# Antibody variants against a MaoC-like domain-containing protein

The target is a MaoC-like domain-containing protein from Chloroflexota: MPVISKEIKQKNLNAYAKASGDDNPLHLDPEFAAKTQFGGIIAHGMLTLAFVSEMMAAAHGRDWLESGGLRVRFKGAAYVGDRVDVWGNLAKEDGLSRNYSVGVRNSTSGQELITGTAGLDIKQG

The starting antibody Fv, with its heavy (HC) and light (LC) chains each numbered sequentially, is: VH: QVQLQQSGAELVRAGSSVKMSCKASGYNLRGSFINWVKQRPGQGLEWIGYINLNNGVTSYNEKFKGKTTLTVDRSSSTAYMQLRSLTSEDAAVYFCARSTASIGNGGLGPFDSWGQGTTLTVSS VL: DIQMTQTTSSLSASLGDRVTISCRASQDIDERLNWYQQKPDGTVKLLIYYADDLYSGVPSRFSGSGSGTDYSLTISNLEHEDIATYFCQQYYSPPATFGGGTKLEIK

All structures and outcomes below are model predictions, and none has been checked by experiment.

1. The first mutant is HC N52->M / S102->Y. In CDR-H2, N52 hydrogen-bonds to the backbone of target Q37, while S102 in CDR-H3 only grazes target F38 and K75. Predicted call: much worse. The model cannot place this mutant confidently, so the starting design remains the reference. Methionine cannot replace the amide's hydrogen bond and tyrosine may be too bulky, but either swap could be responsible.

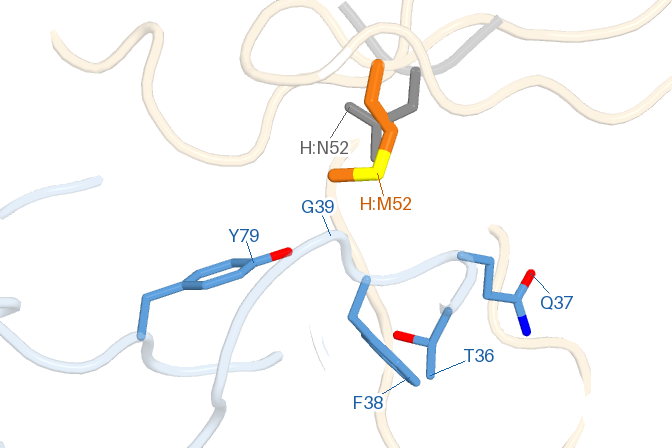
HC N52->M near target Q37, F38 and G39, with the old side chain gray, the new one orange and target residues blue. Each close-up shows one of several predicted models, with close polar atoms joined by dashes; the text counts only contacts that most of the models share.

2. Next comes HC N55->Y / A101->F / G106->Q with LC Y49->D. In CDR-H2, N55 hydrogen-bonds to the backbone of target A34 and T36 and rests on G39. In CDR-H3, A101 lies against target F38 and G106 brushes Q37, while framework Y49 leans on target K75. Taken together, the swaps appear to strongly disfavor binding. No reliable pose emerges, and the reference stands. Three larger side chains around one target loop may crowd it, though no swap is isolated.

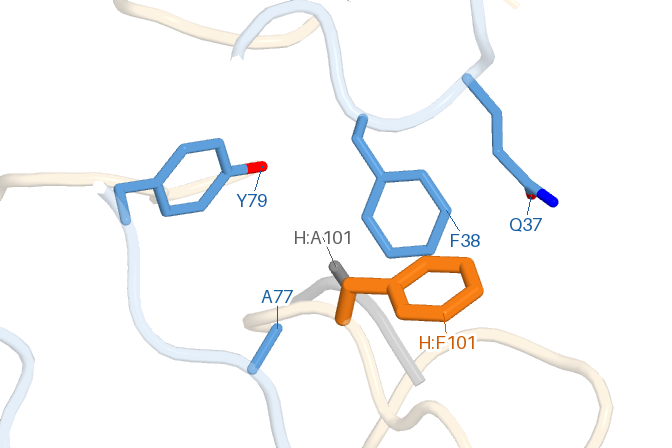
HC A101->F beside target Q37, F38, A77 and Y79.

3. This mutant combines HC N54->L / V57->F / I103->P with LC Y49->N. In CDR-H2, N54 has no lasting contact and V57 skims target K35, T36 and Q37. In CDR-H3, I103 shares a backbone hydrogen bond with target K75, the residue under LC Y49. The modeled complex suggests that binding tightens greatly, and all four swaps enter the reference. HC F57 now covers target T36 and Q37, and LC N49 hydrogen-bonds to K75. HC P103 trades the backbone bond for packing on target G76, while L54 stays uninvolved. Broader packing and a stiffer loop may both help, but the credit is shared.

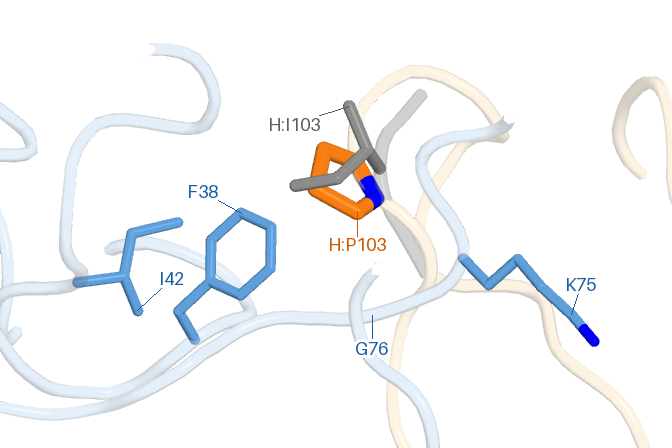
HC I103->P with target F38, I42, K75 and G76.

4. LC Y50->P alters a CDR-L2 residue that lies against target R73 and K75 and makes a backbone hydrogen bond to R73. Once this swap is made, the binder is expected to grip more loosely than the reference, which is kept. Proline retains only the R73 packing. LC N49 gains a backbone bond to target K75, but LC D53 loses its salt bridge to R73, and HC contacts with target V80 and F38 disappear. Proline has neither a backbone NH nor a broad aromatic face, which probably explains the cost.

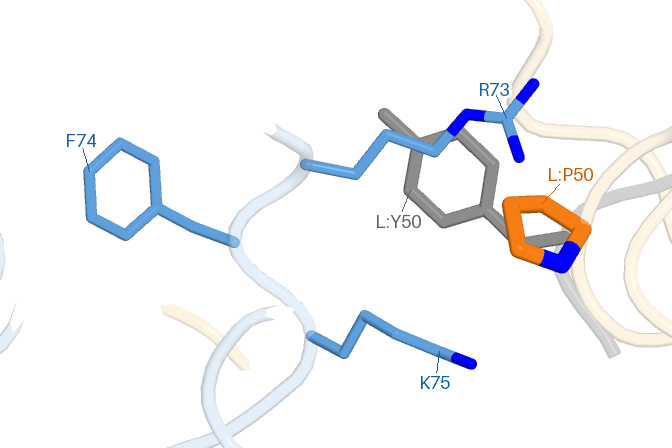
LC Y50->P next to target R73, F74 and K75.

5. HC R30->L / LC D53->T replaces two charged residues. In CDR-H1, R30 rests on target Y79, hydrogen-bonds to the V80 backbone and pairs with D82. In CDR-L2, D53 pairs with target R73 and K75 and hydrogen-bonds to T115. Relative to the reference, the mutant is predicted to be a far poorer binder, and it is dropped. Its pose is uncertain. Losing salt bridges on both chains is a plausible cause, though their separate costs are unknown.

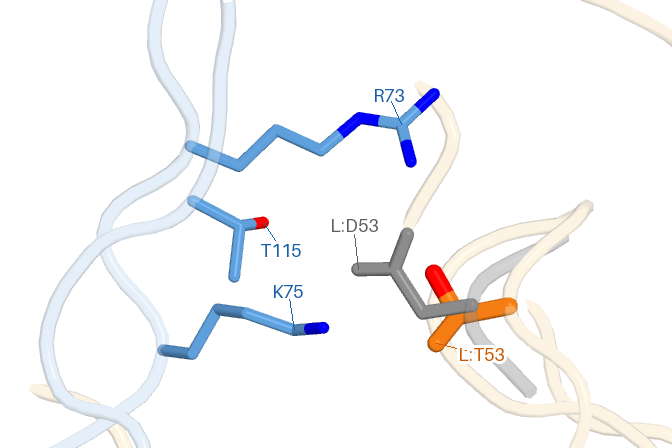
LC D53->T facing target R73, K75 and T115.

6. In HC N28->T / T100->F, CDR-H1 residue N28 touches target T108 and hydrogen-bonds to its backbone, and CDR-H3 residue T100 sits against target Q111. In this mutant, the computed interaction is much stronger, making it the new reference. HC F100 spans target S109 and Q111, whereas T28 holds no steady contact. HC bonds to the backbone of target V80 and K75 are lost, as is packing on G39. The ring's wider coverage likely outweighs these losses, although the two swaps arrive together.

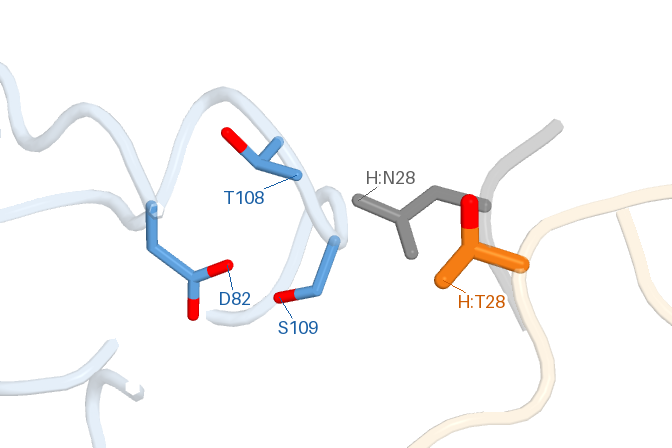
HC N28->T near target D82, T108 and S109.

7. LC D53->E lengthens an acid that forms salt bridges with target R73 and K75. Predicted call: better, and the reference takes the swap. Glutamate keeps both bridges, packs against target K75 and T115, and hydrogen-bonds to T115. The extra methylene seems to improve the fit without changing the charge.

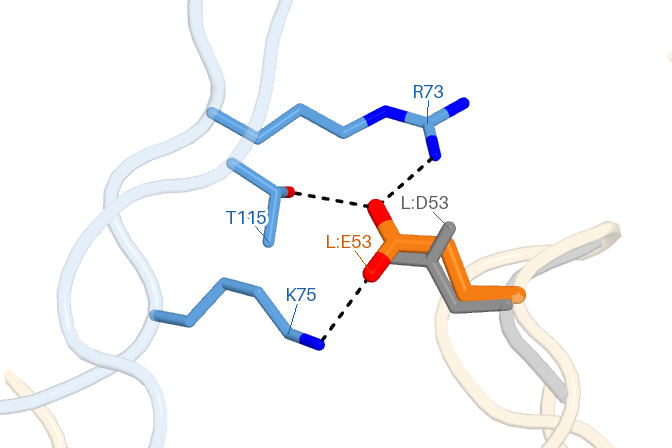
LC D53->E among target R73, K75 and T115.

8. Now consider HC F100->L / A101->G / S102->A with LC Y50->M. HC F100 covers target S109 and Q111, A101 meets F38, and S102 grazes F38 and K75. LC Y50 lies on target R73 and K75. As a set, the swaps appear to weaken predicted binding greatly, so the reference holds. HC L100 adds a backbone bond to target Q111 but misses S109, while G101 and A102 make only glancing contact. LC M50 keeps both partners, but LC N49 loses its hydrogen bond. Thinner CDR-H3 packing may account for much of the decline.

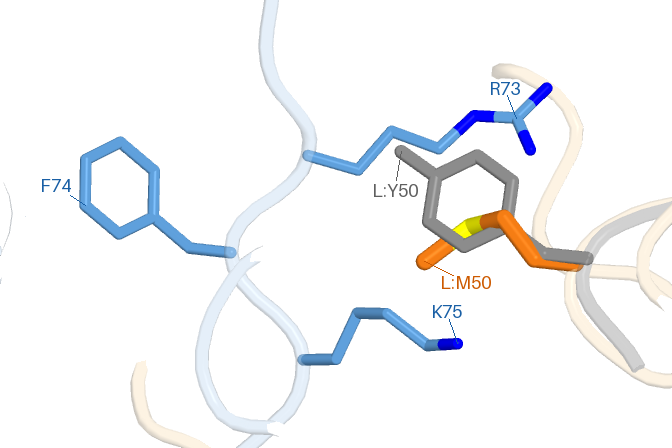
LC Y50->M alongside target R73, F74 and K75.

9. HC T28->N / F100->N with LC N49->Y / E53->D restores three starting residues and puts an amide at HC 100. Beforehand, HC T28 brushes target T108 and F100 covers S109 and Q111. LC N49 bonds to target K75, and E53 engages R73, K75 and T115. The model suggests much looser binding, and the reference is unchanged. HC N28 regains target T108 and touches S109, but N100 reaches only Q111. LC Y49 merely packs on target K75, and D53 lacks the T115 contacts. These losses presumably outweigh what HC N28 recovers.

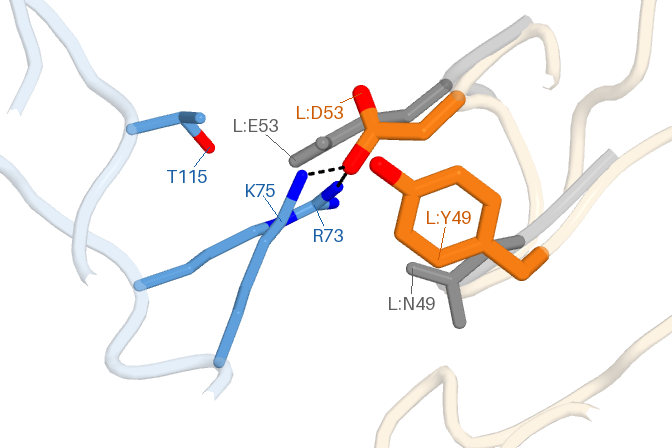
LC E53->D / N49->Y around target R73, K75 and T115.

10. LC N49->E places an acid where an amide hydrogen-bonds to target K75. With this swap, the binder should, by prediction, grip about as tightly as the reference, which keeps asparagine. A salt bridge replaces the hydrogen bond. It may add little because LC E53 already pairs with that lysine.

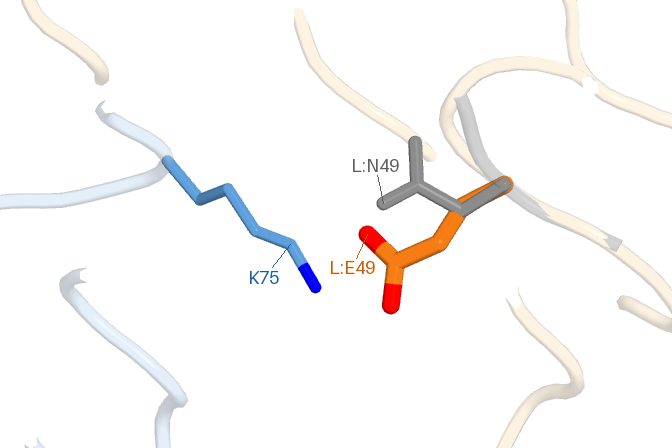
LC N49->E beside target K75.

11. HC T28->E changes a residue that only skims target T108. Relative to the reference, this is predicted to be an equivalent binder, so threonine stays. Glutamate packs on target S109 but finds no charged partner, suggesting a tolerant position at the rim.

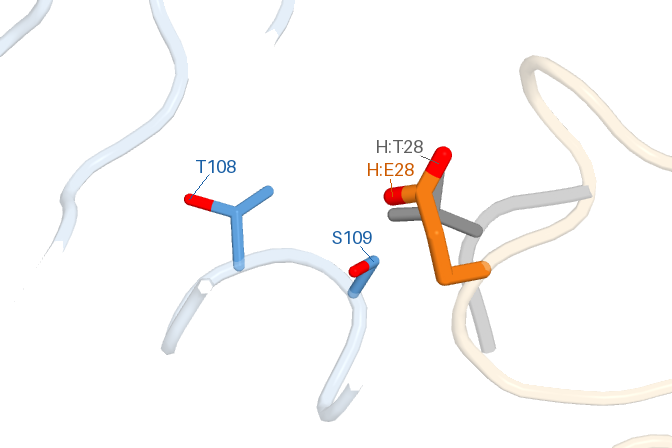
HC T28->E near target T108 and S109.

12. HC F100->I puts a branched side chain in place of the ring on target S109 and Q111. Here the modeled interaction is much weaker, and the reference keeps phenylalanine. Isoleucine touches only Q111, as leucine and asparagine do. This lone swap suggests that hydrophobicity is not enough, and that the ring's reach and flat shape matter.

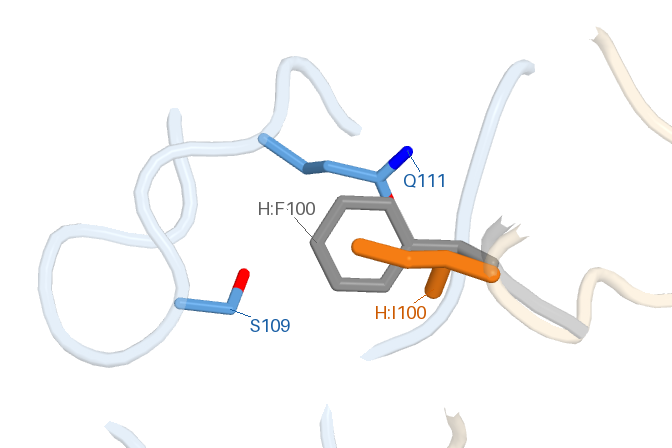
HC F100->I against target S109 and Q111.

13. HC F100->I / LC E53->D again replaces the ring on target S109 and Q111, and also shortens the acid engaging R73, K75 and T115. Predicted call: much worse, leaving the reference in place. HC I100 misses target S109, and P103 loses its packing on F38. LC D53 keeps the salt bridges and the T115 hydrogen bond but loses its packing. Isoleucine alone is already very costly, so aspartate's share is unclear.

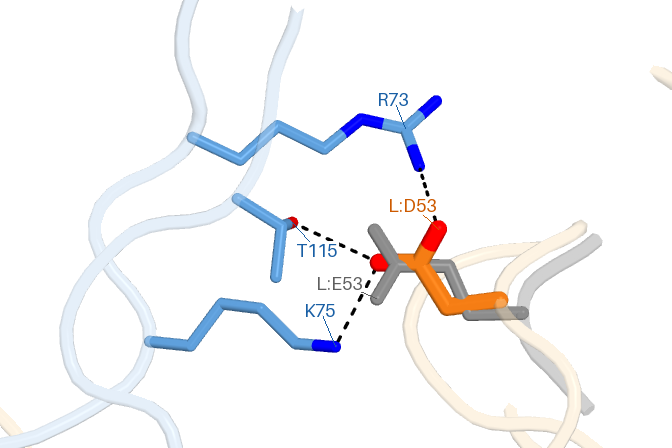
LC E53->D with target R73, K75 and T115.

14. HC F33->L / F57->W changes two rings. F33 in CDR-H1 rests on target Q37, and F57 covers T36 and Q37. Taken as a pair, the swaps appear neutral for predicted binding and are not carried forward. HC L33 largely withdraws from Q37, while W57 extends to target K35 and HC A101 picks up Q37. Gains and losses may cancel, or both positions may be permissive.

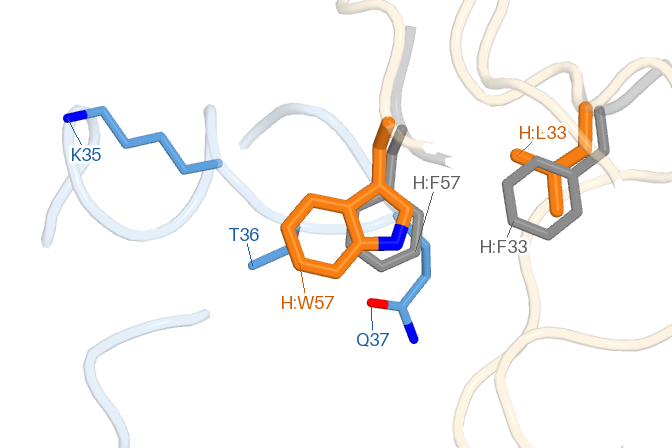
HC F33->L / F57->W beside target K35, T36 and Q37.

The best design is mutant 7, which has a confidently modeled interface and is predicted to bind far better than the start. It carries HC N28->T / N54->L / V57->F / T100->F / I103->P and LC Y49->N / D53->E: VH: QVQLQQSGAELVRAGSSVKMSCKASGYTLRGSFINWVKQRPGQGLEWIGYINLLNGFTSYNEKFKGKTTLTVDRSSSTAYMQLRSLTSEDAAVYFCARSFASPGNGGLGPFDSWGQGTTLTVSS VL: DIQMTQTTSSLSASLGDRVTISCRASQDIDERLNWYQQKPDGTVKLLINYADELYSGVPSRFSGSGSGTDYSLTISNLEHEDIATYFCQQYYSPPATFGGGTKLEIK

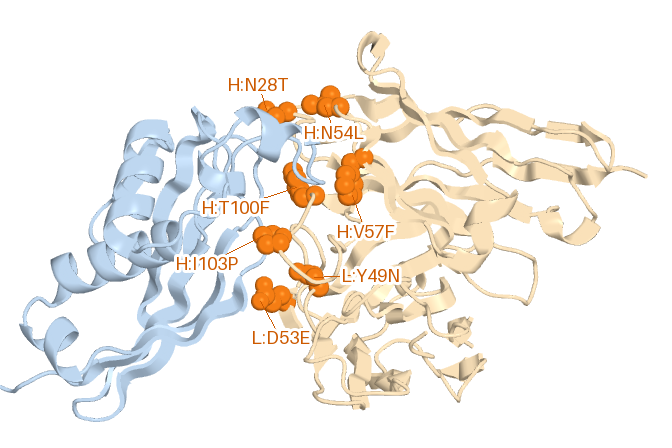
The whole final complex, with the target pale blue, the binder pale orange and side chains that differ from the start as orange spheres.

The predictions favor phenylalanine at HC 100, spanning target S109 and Q111, and acids at LC 31, 52 and 53 facing the basic patch of target R73 and K75. Glutamate is preferred to aspartate at LC 53. Nearby, LC 50 favors tyrosine over proline, and LC 49 accepts an amide or an acid.

Around target T36, Q37, F38 and G76, the favored design packs an aromatic HC 57, F33, a small A101 and P103. It also keeps HC N52 and N55 bonded to the target backbone and HC R30 paired with target D82. Support for these residues comes only from combined swaps. HC 28 looks flexible in its requirements. The predictions argue against smaller, nonaromatic residues at HC 100, proline at LC 50, crowding the target's Q37 loop with several bulky side chains, and removing the charges at HC 30 and LC 53 together.